# Nanobody variants against a Hint domain protein

The target is a Hedgehog/Intein (Hint) domain-containing protein from Rhodobacterales.

Target sequence: MDLETNTAGAAAGGARVDTTQEVTGFCAGTSLMTMDGELPVEHLGAGDRIITRDSGMAVLREVRVRDVELTPIRIKAGSLGHTRPDRDMLIAPDALVHIRDWRAEAMFGARAAMVPARRLIDGEFISPAARTTARVYDLVFDRQHVLYADGLEVASAAV

Starting nanobody, numbered sequentially rather than by an antibody scheme: EVQLVESGGGVVQPGGSLRLSCAASGFNENFLLMYWYRQAAGIERELIARIFITGPPFYVDSVKGRFTISRDNSENTMYLQMNSLRAEDTGLYYCAKELTGDSPDGLGIWGQGTLVTVSS

Structure prediction before any mutation:
């Protein structure tokens, strides 16, 4: 089923028919760990050397920037075990988050898993923020990697 | 195969100091992210400090200001300087590193631990 939600279309012409558009990427203000230290995502560009959980250093090929209407997920510092994230953060609802606390076992029978942020909502520490238009950065590599964003392990853009 | 070996644990009085070492051996050696964890009796391992190859270290509140994590990249060794030790710092101290590989859900590599006992 090829369904689409267009933020511009929704604003201009009203609600679109049912759609399954994913919203991933890094919200403005998120800090990524790089070989040059912790840097705001809005300061990254092609050629930057990014630290990944899965592959060590990877070279950023492209940053795609867009303004999108979304309901970000607020994750309180430390709420995902192992004192992660380092600080309160906002994340796109379909961004994949690496979990390795009790949730991985409970949800998947596994010691660790990659889970969309919206699946982690618990109403206490992880909750939807207000719907808004936010600047979102897709970090594109030769293949998908797991990055350190405000101390949380989050997947890069799908290739 | 990468192995991590902790050393420097021992018995110390409250207010004392110890310096732990974590030596890496085996394969590739690029330790982009390393951790110290500790485990007191009857408690799950807890993160106490984390260090990337760059950027400032991270510490949990209970050790901030007392512990200093550092690394010597040329020797593939990470250190934990522990000052102003308290009885509640007693436990088995582990170093760990993240796996590097194609699986984002992979588990880290752990050492065997070094025991720190703080008692009067």

All structures and binding effects described here are computed, and none has been measured.

1. The first design carries L99→N/D105→S/G106→Y in CDR3. In the starting nanobody, L99 grazes target R53, D105 rests against target A112, and the backbone of G106 hydrogen-bonds to R53. The combination is predicted to weaken binding, so the starting design remains the current lead. The variant cannot be placed reliably on the target, and the loss cannot be assigned to any one mutation.

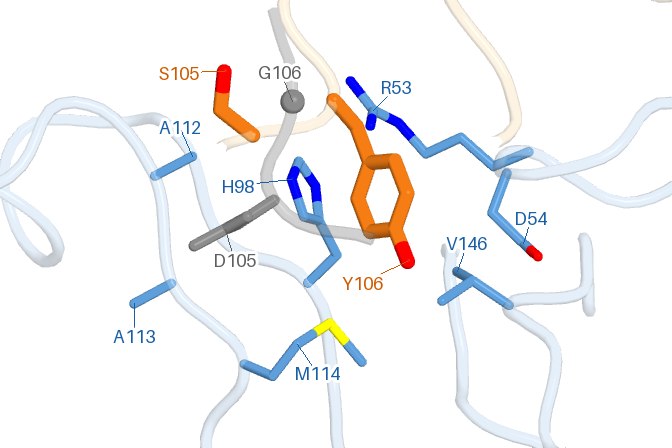
D105→S/G106→Y laid onto the starting pose near target R53 and A112, with old side chains gray, new ones orange and target residues blue. Throughout, dashed lines are the polar contacts of just the one model drawn; the text goes by what most predictions agree on, which may be fewer bonds.

2. F52→H changes a CDR2 phenylalanine that lies against target M33, I51 and Y148. The calculation strongly disfavors it, and F52 stays. No dependable pose emerges, but histidine is much more polar than phenylalanine and is probably a poor partner for this hydrophobic patch on the target's strands.

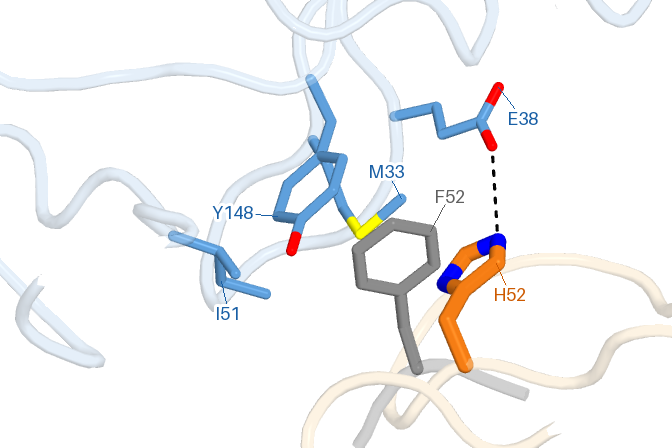
F52→H beside target M33, E38, I51 and Y148.

3. P56→S replaces a CDR2 proline that has no lasting contact with the target. The mutation is predicted to strengthen binding, and this design becomes the current lead. Serine touches target M33, and binder E98 gains a hydrogen bond to target Y148. Meanwhile, binder T54 loses its hydrogen bonds to the target backbone at T34 and G37, and binder D105 leaves target A112. Removing the rigid proline may let the loop settle differently, which would account for changes so far apart.

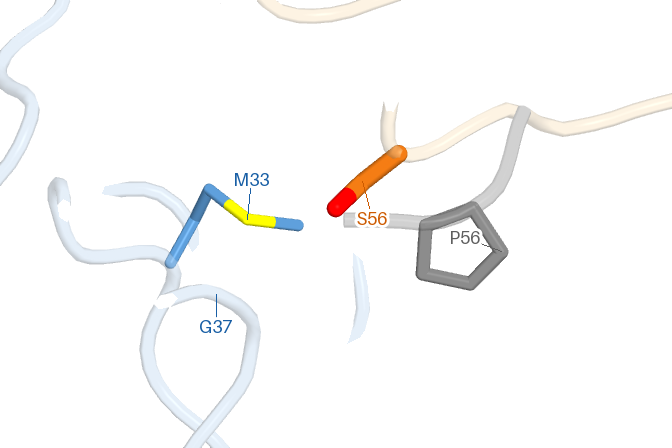
P56→S with target M33 and G37.

4. L33→I/G106→Y alters a CDR1 leucine that contacts target Y148 and the glycine whose backbone bonds to target R53. The pair is favored by the calculation and is carried forward. Binder I33 keeps the Y148 contact, while Y106 trades the backbone bond for packing against target H82 and R100. Binder I53 and L107 lose touch with target M35 and R111, respectively. An aromatic ring suits the flat faces of histidine and arginine, although either mutation could supply the gain. Y106, also present in design 1, is evidently acceptable in this setting.

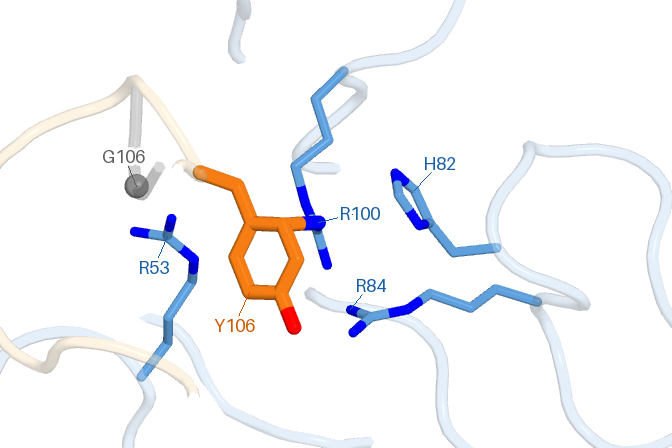
G106→Y among target R53, H82, R84 and R100.

5. N28→T/F52→L/G108→D changes two residues without steady target contacts, along with the phenylalanine on target M33, I51 and Y148. Predicted binding strengthens, and all three mutations enter the current lead. T28 stays clear of the target, L52 meets target M33 and G37, and D108 forms a salt bridge with target R53. Binder I33 now reaches target M33 and I51, and binder L32 reaches target M35, while binder S56 and F58 lose target M33 and T83, respectively. The smaller leucine may let CDR1 share the hydrophobic patch, but the new charge pair could matter as much.

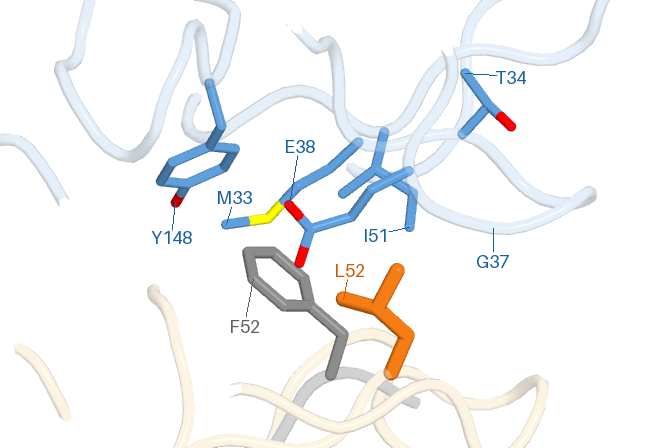
F52→L with target M33, G37, I51 and Y148.

6. P104→D puts an acid in place of a CDR3 proline that has no persistent target contact in the current lead. Predicted binding is essentially unchanged, and the proline is retained. Aspartate finds no steady partner either, which may be why it matters so little. Elsewhere, binder T54 loses contact with target D36.

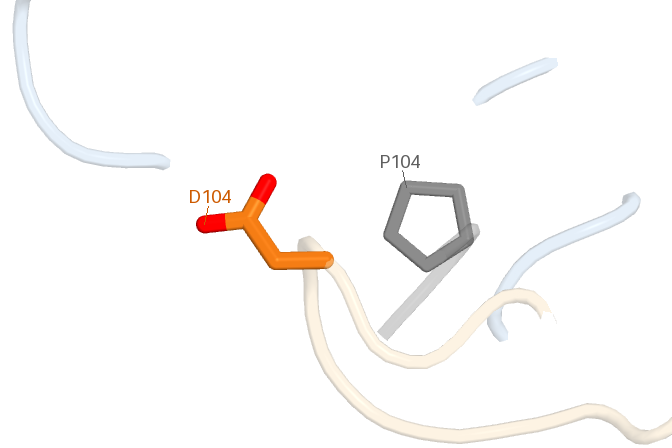
P104→D, with the old binder laid onto the new pose and no target residue close enough to draw.

7. In L52→F/T100→F/P104→D, the outgoing leucine touches target M33 and G37, the threonine brushes target R53 and D54, and the proline has no steady partner. This design is disfavored by the calculation and set aside. F52 again covers target M33, I51 and Y148, F100 lies on target S55 and G56, and D104 skims target H98 and A112. Binder S56 and F58 recover the contacts lost in design 5, but L32 and I33 surrender those they gained. The reversal suggests that F52 competes with CDR1 for the patch, though the CDR3 mutations may also contribute.

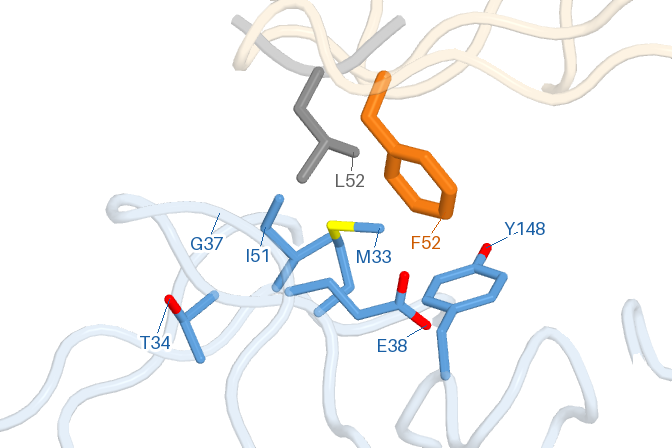
L52→F beside target M33, G37, I51 and Y148.

8. L99→G removes a CDR3 side chain that only grazes target R53. The calculation favors the mutation, making this design the current lead. Glycine has just marginal contact with target R53 and Y148, so the contacts do not explain the gain. It may allow a backbone turn, or relieve crowding, at the base of the loop.

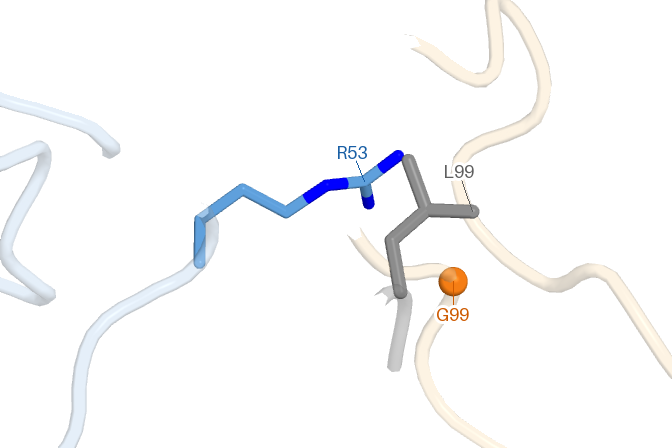
L99→G near target R53.

9. L52→M exchanges a branched side chain, now lying against target M33 and E38, for a more flexible one. The predicted effect is neutral, and leucine stays. Methionine keeps both contacts and adds target G37. The site appears to accept either of these similarly sized nonpolar residues.

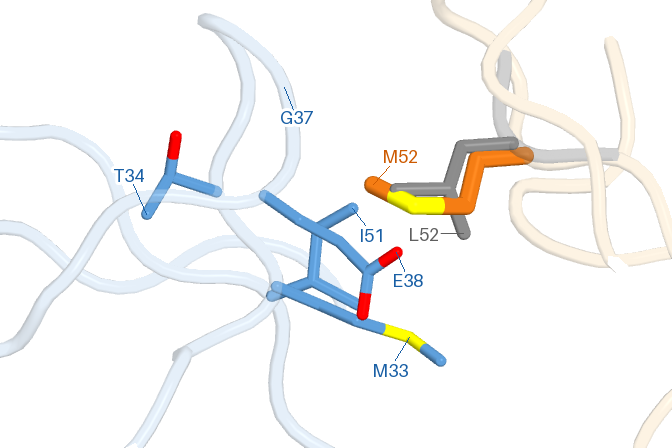
L52→M with target M33, G37 and E38.

10. G101→E adds a charged side chain where the binder's backbone hydrogen-bonds to target R53, including its main chain. The calculation shows no clear preference, so glycine is kept. E101 makes no steady contact, but the backbone of binder Y106 picks up a hydrogen bond to R53. One part of CDR3 may be compensating for another.

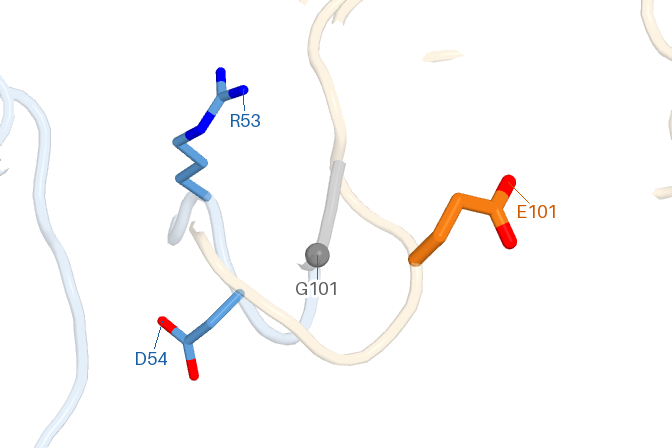
G101→E near target R53 and D54.

11. Y106→N replaces a ring that lies against target G81, H82, R84 and R100, in a residue that also hydrogen-bonds to the R100 backbone. Binding is predicted to stay about the same, and the current lead stands. The backbones of binder N106 and P104 now bond to target R53, and P104 settles against target R53 and D54. This alternative arrangement seems to offset the lost aromatic packing.

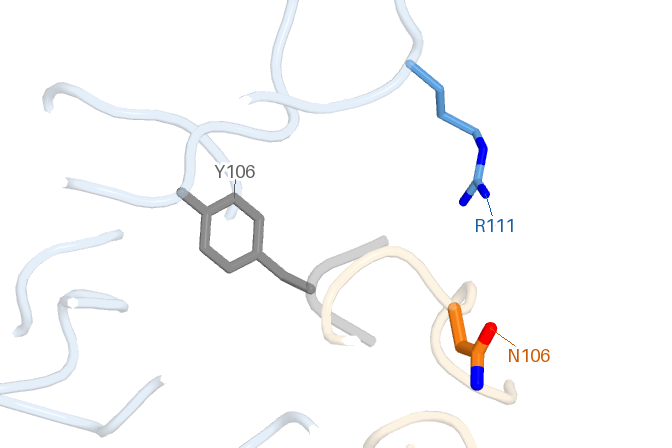
Y106→N near target R111, with the old binder laid onto the new pose.

12. I33→P/F58→Y/G101→H involves all three CDRs. Binder I33 contacts target Y148, F58 rests on target D86, and G101 bonds through its backbone to target R53. These mutations are predicted to weaken binding greatly, and none is kept. The model gives no trustworthy pose. Proline could distort CDR1 beside the hydrophobic patch, since it restricts the backbone and lacks an amide hydrogen, but its effect is not separated from the other two.

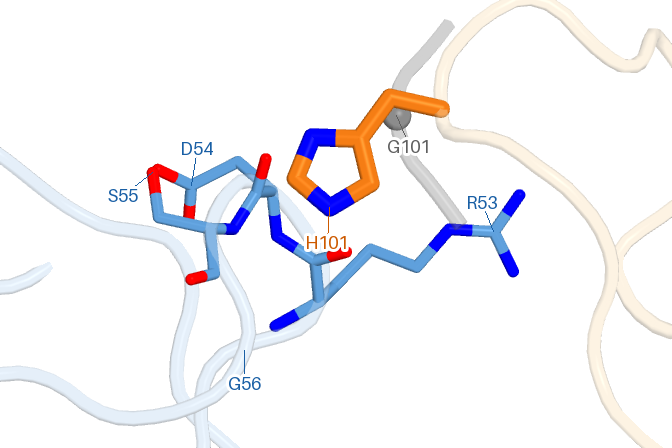
G101→H laid onto the earlier design's pose, with target R53, D54, S55 and G56.

13. G99→N places a small polar side chain where glycine lightly touches target R53 and Y148. The mutation is disfavored, and G99 remains. Asparagine still brushes R53, so the contacts again say little. With glycine computed to outperform both leucine and asparagine, the preference probably reflects space or backbone freedom more than polarity.

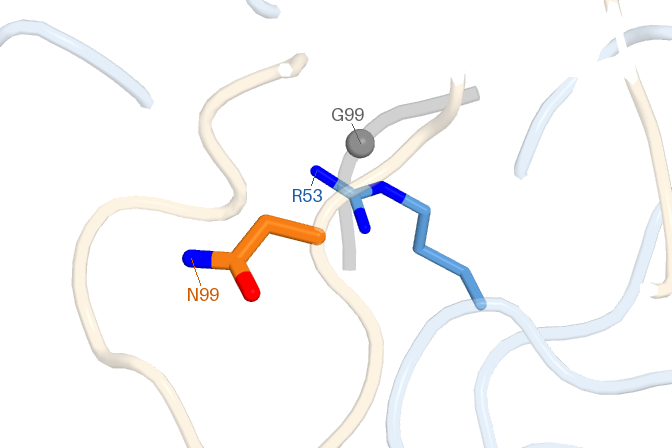
G99→N beside target R53.

14. R50→H/L52→T/G101→E replaces an arginine that touches target M33 and forms salt bridges with target E38 and D86. It also changes the leucine on M33 and E38 and the glycine bonded to target R53. Predicted binding is much weaker, and the current lead is unchanged. H50 keeps the M33 contact but neither salt bridge, T52 meets target M33 and I51, and E101 grazes target D54 and S55. Because G101→E alone is neutral, suspicion falls on CDR2. Histidine is shorter than arginine and mostly uncharged, while threonine offers less nonpolar surface than leucine.

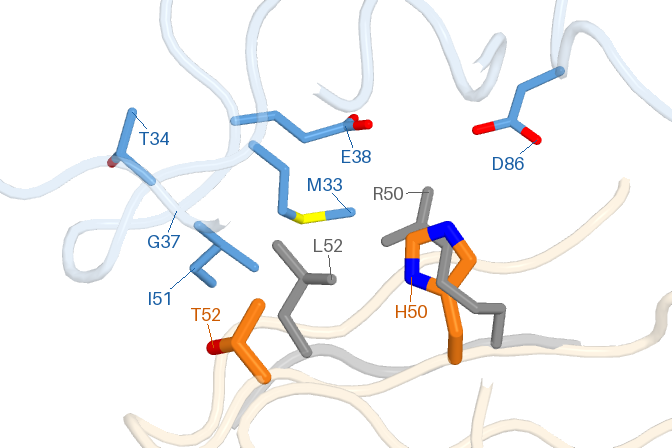
R50→H/L52→T with target M33, E38, I51 and D86.

15. Y106→D substitutes an acid for the tyrosine lying against target G81, H82, R84 and R100. The calculation rates the two designs about equally, and tyrosine is retained. Aspartate forms no salt bridge with those arginines. Instead, the backbones of binder D106 and P104 bond to target R53, and binder Y37 bonds to the backbone of target H82. As in design 11, the loop appears able to manage without the ring.

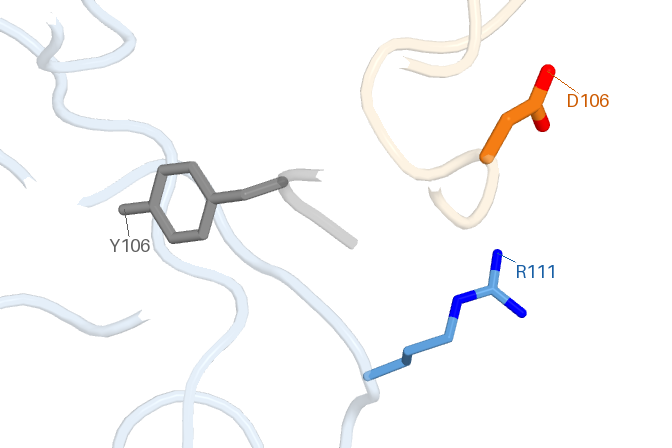
Y106→D near target R111, with the old binder superimposed on the new pose.

16. I33→M/F58→I changes the binder residues that rest on target Y148 and D86, respectively. The pair is strongly disfavored by the calculation and is dropped. The new methionine reaches target M33 and I51 as well as Y148, while binder I58 touches target E38 instead of D86. Wider contact at position 33 thus does not ensure a better design. The cost may lie in losing the rigid branch of isoleucine, the ring at position 58, or both.

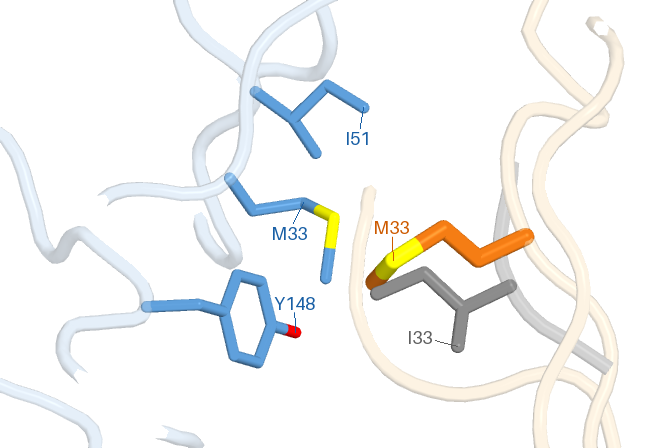
Binder I33→M with target M33, I51 and Y148.

The best design overall is design 8, which is predicted to bind far more strongly than the starting nanobody. It carries N28→T/L33→I/F52→L/P56→S/L99→G/G106→Y/G108→D.

Final sequence: EVQLVESGGGVVQPGGSLRLSCAASGFTENFLIMYWYRQAAGIERELIARILITGSPFYVDSVKGRFTISRDNSENTMYLQMNSLRAEDTGLYYCAKEGTGDSPDYLDIWGQGTLVTVSS

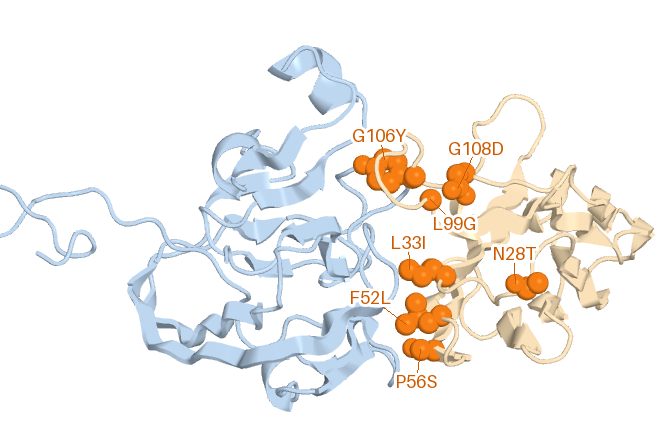
The final complex, with the target pale blue, the binder pale orange and the side chains that differ from the start shown as orange spheres.

The predictions favor a binder that covers target M33, M35, I51 and Y148 with nonpolar side chains, here L32, I33, L52 and I53. Leucine and methionine serve about equally at binder position 52, whereas histidine is best avoided. Beside this patch, binder R50 pairs with target E38 and D86, and F58 rests on D86. Serine is preferred to proline at binder position 56 and hydrogen-bonds to target E38 in the final model. Designs that replace binder R50, or I33 and F58 together, fare much worse, so these residues are worth keeping, although each is replaced only in combination.

In CDR3, the predictions favor glycine at position 99 over leucine or asparagine. Binder E98, which is never varied, pairs with target R84 and hydrogen-bonds to target Y148. The loop holds target R53 and R100 largely through its backbone, and the D108 salt bridge of design 5 is absent from the final model. That reliance on the main chain may explain why binder positions 101, 104 and 106 each accept an acidic side chain with little predicted effect.